Client: The target is formamidopyrimidine-DNA glycosylase (MutM) from Thermomicrobium roseum: PELPEVETIRRTLAPVLIGALVIGALRGEHPEDILLDPWPVFARRVRRHRIVALERRGKYLAARFEDGDRLVIHLGMTGELRLSHPATAPGKHCHLALVLRSLRPLPPSLVDQRQRFLLRYLDIRRFGRIALLDQAGWETFTARLGPEPLDPTLDPRALWSRLRERRTAIKAALLDQALLAGIGNIYADEALFQARLHPARRCQTLSLDEVERLLVALRTVLSAAIENAGTTIRDYRDGQGRAGSFQSRLQVYGKPAGTPCPRCGTGLARIRIAGRSSVFCPRCQPLH

The starting nanobody is: EVQLVESGGGLVQPGGSLRLSCAASGFTFSDYMMGWFRQAPGQEREFVATIIHSGETTAYSDSAEGRFTISRDNAKNTVYLQMNSLKPEDTGVYFCARGWMDKYELGMDVWGQGTQVTVSS

Consultant: All structures and binding effects discussed here are computed, not measured.

Client: Numbering sequentially along each chain, the first trial changes the binder's Thr50 to Leu and Tyr104 to Gln. What happens?

Consultant: The pair is predicted to be harmless but no improvement, so the start remains the template, the design we mutate. In CDR2, either residue at 50 rests against target Phe127. In CDR3, Gln104 gives up tyrosine's contact with target Arg276 and only grazes Lys59, Leu175 and Gln177.

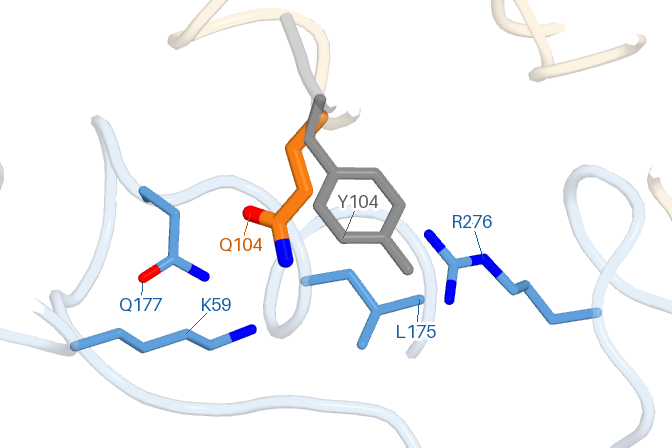
Tyr104 to Gln, with the old side chain gray, the new orange, and target Lys59, Leu175, Gln177 and Arg276 blue. These views use one predicted model apiece and draw its polar contacts as dashes; only those that persist from model to model count as bonds in the text.

Client: What about Leu106 to Ile with Met108 to Gln?

Consultant: The calculation is indifferent, and the template stays. Both CDR3 positions keep their backbone hydrogen bonds to target Arg144, which may explain why these side chains can be exchanged.

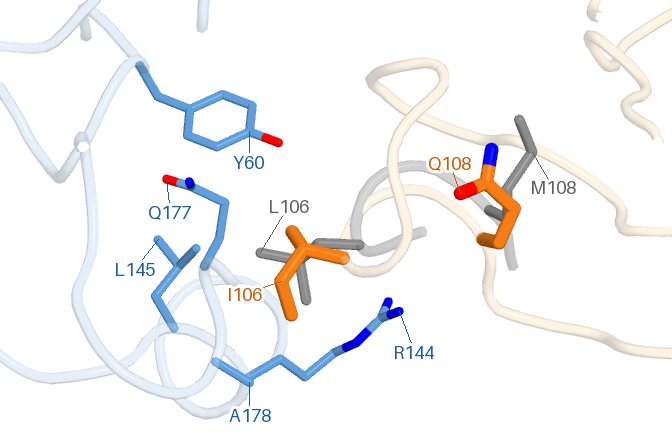
Leu106 to Ile and Met108 to Gln, with target Arg144, Leu145, Gln177 and Ala178.

Client: And Thr50 to Ala with Met101 to Trp?

Consultant: This variant is superior by the score and becomes the template. Ala50 still touches target Phe127. Trp101 in CDR3 loses a backbone hydrogen bond to target His74 but lies against it, keeps Tyr60, Val72 and Arg129, and reaches Ala131 and Phe141. Its broad ring plausibly fills this largely hydrophobic patch better, though neither mutation is tested alone.

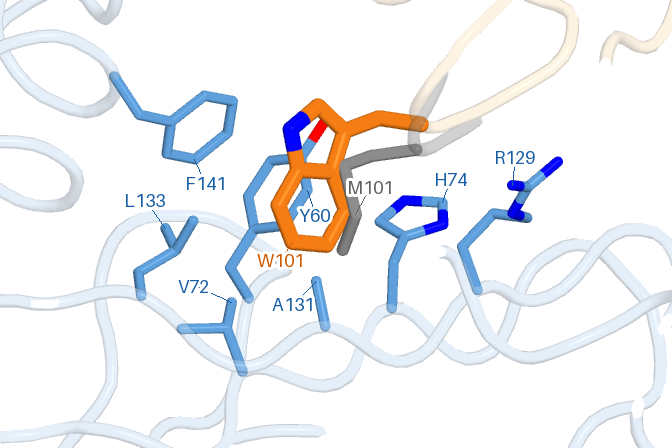
Met101 to Trp, with target Tyr60, Val72, His74, Ala131 and Phe141.

Client: How do Ala59 to Phe and Trp101 to Tyr fare?

Consultant: They are strongly disfavored by the calculation and dropped. The binder cannot be placed reliably, so contacts offer no explanation. Phenylalanine might crowd target Phe127, which Ala59 in CDR2 touches, or tyrosine might underfill tryptophan's space.

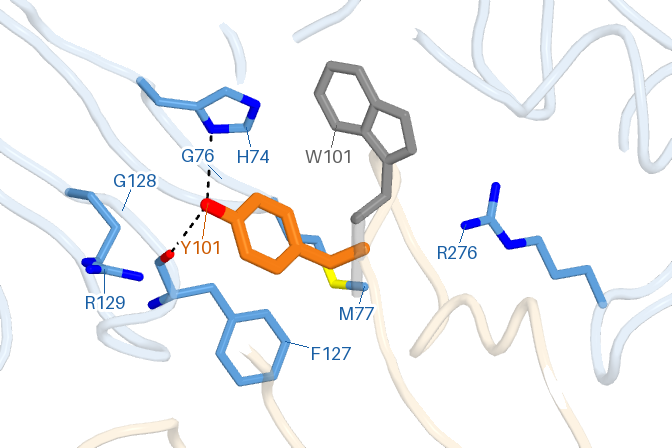
Trp101 to Tyr, the old binder overlaid on the new pose, with target His74, Phe127 and Arg129.

Client: What of Ala59 to Asp with Lys103 to Tyr?

Consultant: Together they are predicted to be helpful, and both join the template. Asp59 keeps target Phe127, adds Met77 and forms a salt bridge with Arg125. Tyr103 in CDR3 meets target Met77 and Phe127, as lysine does. The new charge pair is a likely contributor, but the aromatic ring may also suit those nonpolar neighbors.

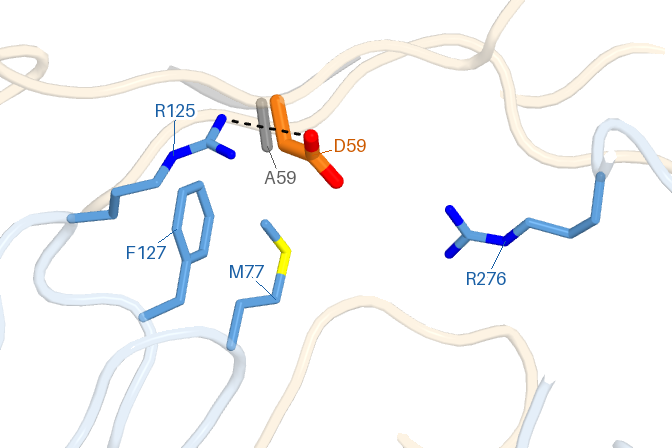
Ala59 to Asp, with target Met77, Arg125 and Phe127.

Client: Suppose we change Ile51 to Phe and Thr57 to Asn?

Consultant: The result is far inferior by the score, so neither is kept. In the template's CDR2, Ile51 hardly reaches target Phe127, while Thr57 hydrogen-bonds to the backbone of target Arg125. The variant has no trustworthy placement, so the cause is unclear; extra bulk at 51 could distort the loop.

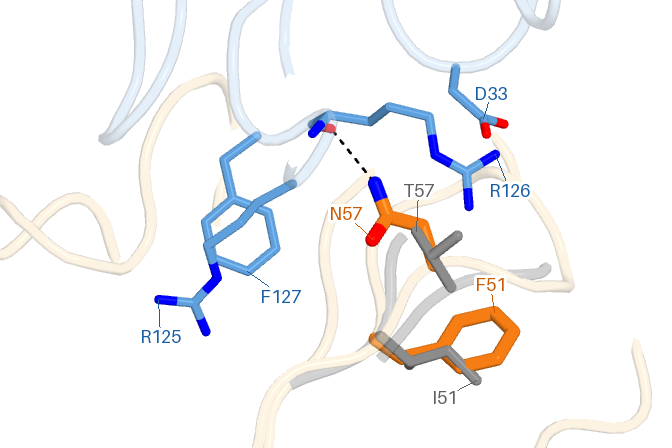
Ile51 to Phe and Thr57 to Asn, the old binder overlaid on the new pose, with target Arg125, Arg126 and Phe127.

Client: And Thr57 to Leu with Leu106 to Phe?

Consultant: This trial is predicted to be harmful, and the template stands. Leu57 touches target Arg125 and Arg126 but has no hydroxyl to bond with the Arg125 backbone. That loss may outweigh the added contact of Phe106 with target Arg144 and Leu145.

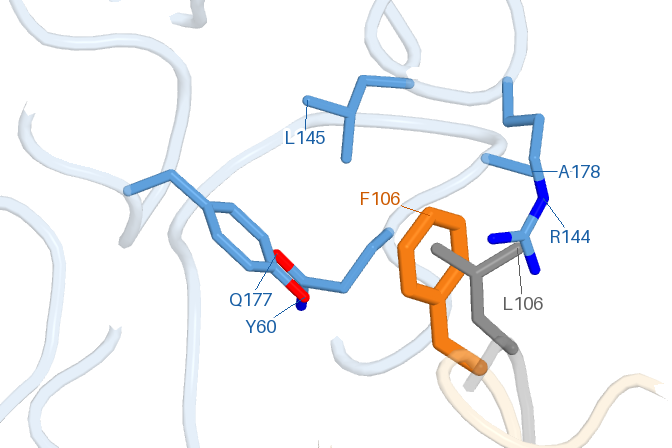
Leu106 to Phe, with target Arg144, Leu145 and Gln177.

Client: How about Thr57 to Ser with Asp102 to Glu?

Consultant: The calculation favors the pair, which is carried forward. Serine preserves the hydroxyl and the bond to the backbone of target Arg125. Glu102 in CDR3 stays against target His74 and gains a hydrogen bond to Tyr60, probably through its longer reach. Either mutation could account for the gain.

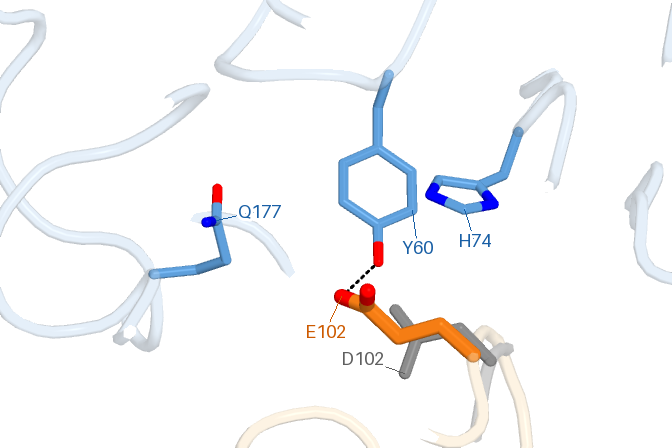
Asp102 to Glu, with target Tyr60 and His74.

Client: What does Ile52 to Phe do alone?

Consultant: It is predicted to be very harmful, so isoleucine stays. Ile52 in CDR2 nestles among target Asp33, Arg126 and Phe127. A rigid ring may not fit there, but the variant's modelled position is too uncertain to confirm that.

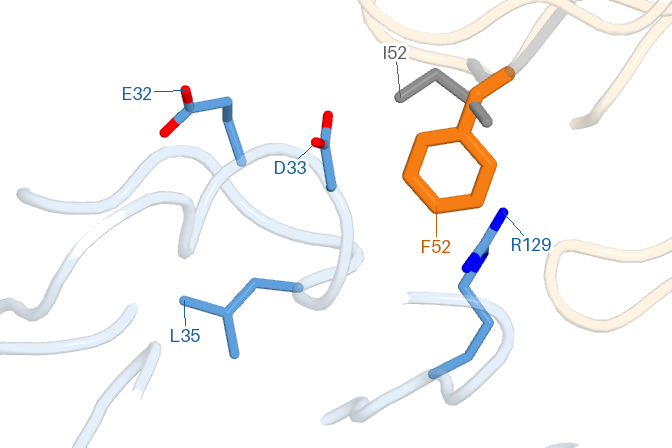
Ile52 to Phe, the old binder overlaid on the new pose, with target Glu32, Asp33, Leu35 and Arg129.

Client: And the binder's Met33 to Asp, in CDR1?

Consultant: By the score it is far inferior, and it is discarded. The aspartate forms a salt bridge with target Arg129 but gives up methionine's packing against Phe127 and Arg129. A charge pair apparently cannot replace that nonpolar contact.

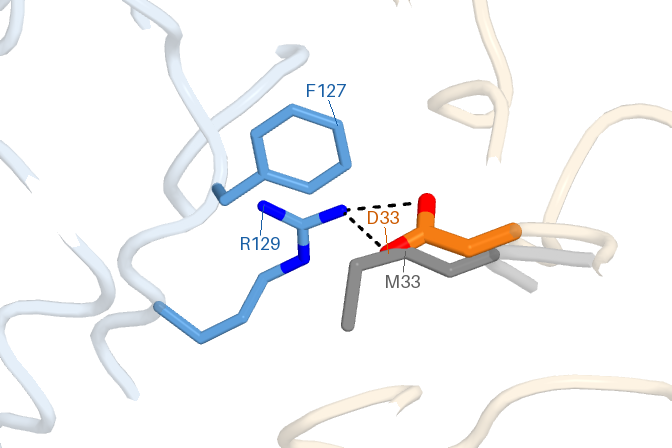
Met33 to Asp, with target Phe127 and Arg129.

Client: What happens with His53 to Asn?

Consultant: This mutation is favored by the calculation and enters the template. Asn53 in CDR2 keeps the contact with target Asp33 and the hydrogen bond to Arg129, but loses a bond to the Glu32 backbone. Elsewhere, binder Glu102 gains packing against target Tyr60. These small shifts do not clearly explain the improvement.

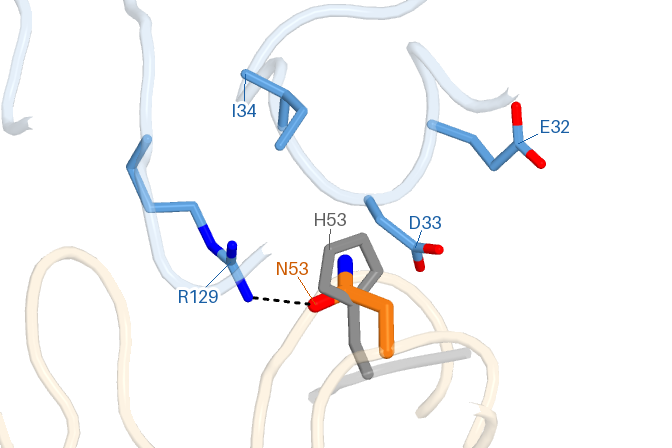
His53 to Asn, with target Glu32, Asp33 and Arg129.

Client: What about Trp101 to Val with Glu102 to Leu?

Consultant: That combination is inferior by the score and is set aside. Val101 retains only target Tyr60 and His74 from tryptophan's wide patch. Leu102 touches target Phe127 and cannot hydrogen-bond to Tyr60. Both losses could matter.

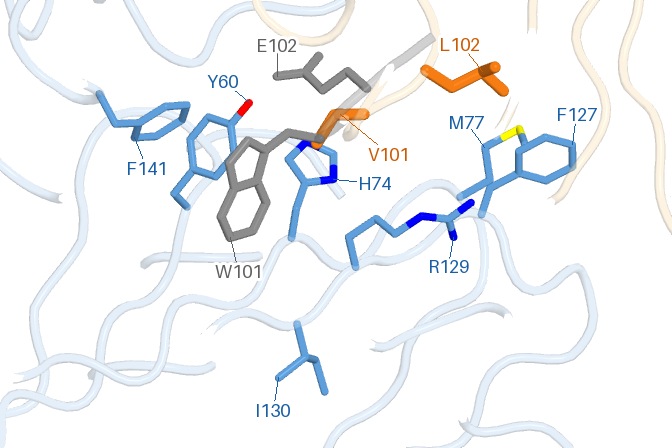
Trp101 to Val and Glu102 to Leu, with target Tyr60, His74, Phe127 and Phe141.

Client: And Met33 to Lys?

Consultant: It is predicted to be harmful, so methionine remains. Lysine still lies against target Phe127 and Arg129, and adds hydrogen bonds to the backbones of target Asp33 and Arg126. However, it brings positive charge close to Arg129, which loses its bond to binder Asn53. With both charges disfavored, this position seems to prefer a neutral side chain.

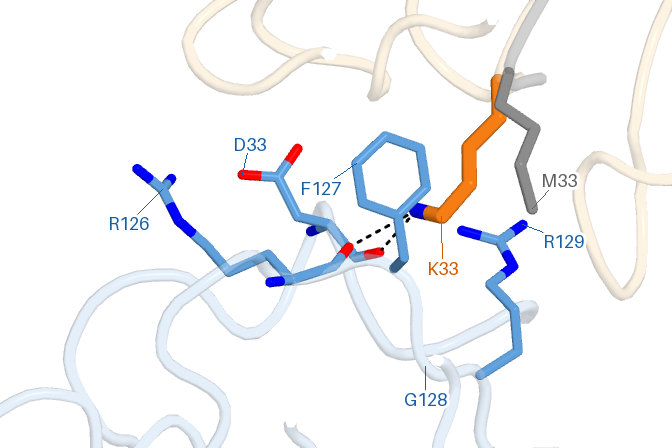
Met33 to Lys, with target Asp33, Arg126, Phe127 and Arg129.

Client: How do Ser57 to Glu and Tyr103 to Ile fare?

Consultant: The calculation disfavors them, leaving the template unchanged. Glu57 touches target Arg125 without serine's hydrogen bond to its backbone. Ile103 loses target Met77 and Phe127 and finds no lasting partner. The trial cannot separate these effects.

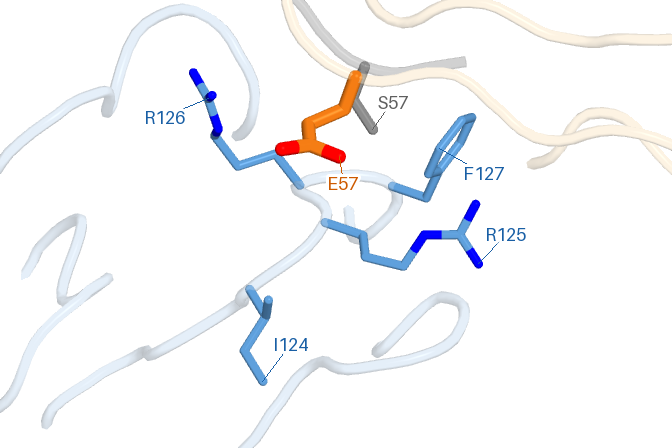
Ser57 to Glu, with target Arg125, Arg126 and Phe127.

Client: Which design is best overall?

Consultant: The current template, which is far superior to the start by the score and has a confidently predicted interface. It carries Thr50 to Ala, His53 to Asn, Thr57 to Ser, Ala59 to Asp, Met101 to Trp, Asp102 to Glu and Lys103 to Tyr.

Its sequence is: EVQLVESGGGLVQPGGSLRLSCAASGFTFSDYMMGWFRQAPGQEREFVAAIINSGESTDYSDSAEGRFTISRDNAKNTVYLQMNSLKPEDTGVYFCARGWWEYYELGMDVWGQGTQVTVSS

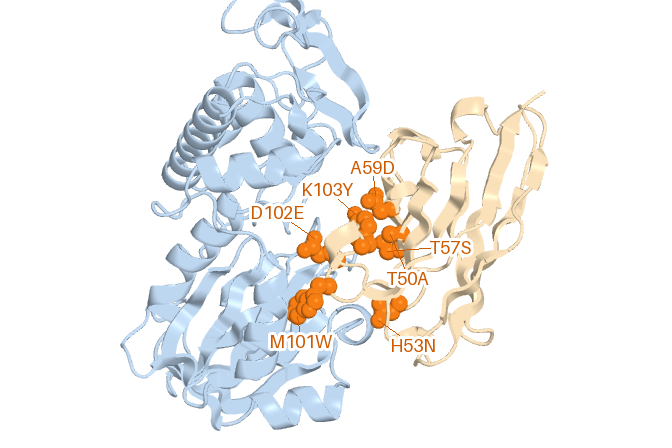
The whole complex, with the target pale blue, the binder pale orange, and side chains differing from the start as orange spheres.

Client: What does this target want from a binder?

Consultant: The predictions favor an interface carried mainly by CDR2 and CDR3. In CDR3, that means a large aromatic at 101 spanning target Tyr60, Val72 and Phe141, a glutamate at 102 reaching Tyr60, and a tyrosine at 103 against Met77 and Phe127. In CDR2, it means asparagine at 53, with a small hydroxyl side chain at 57 and an acid at 59 both engaging target Arg125. Apart from 53, these preferences rest on paired mutations.

The predictions also favor keeping binder Met33 and Ile52 against target Phe127. They argue against charge at 33 and a bulky ring at 52 and, less directly, against shrinking 101 or removing the hydroxyl at 57.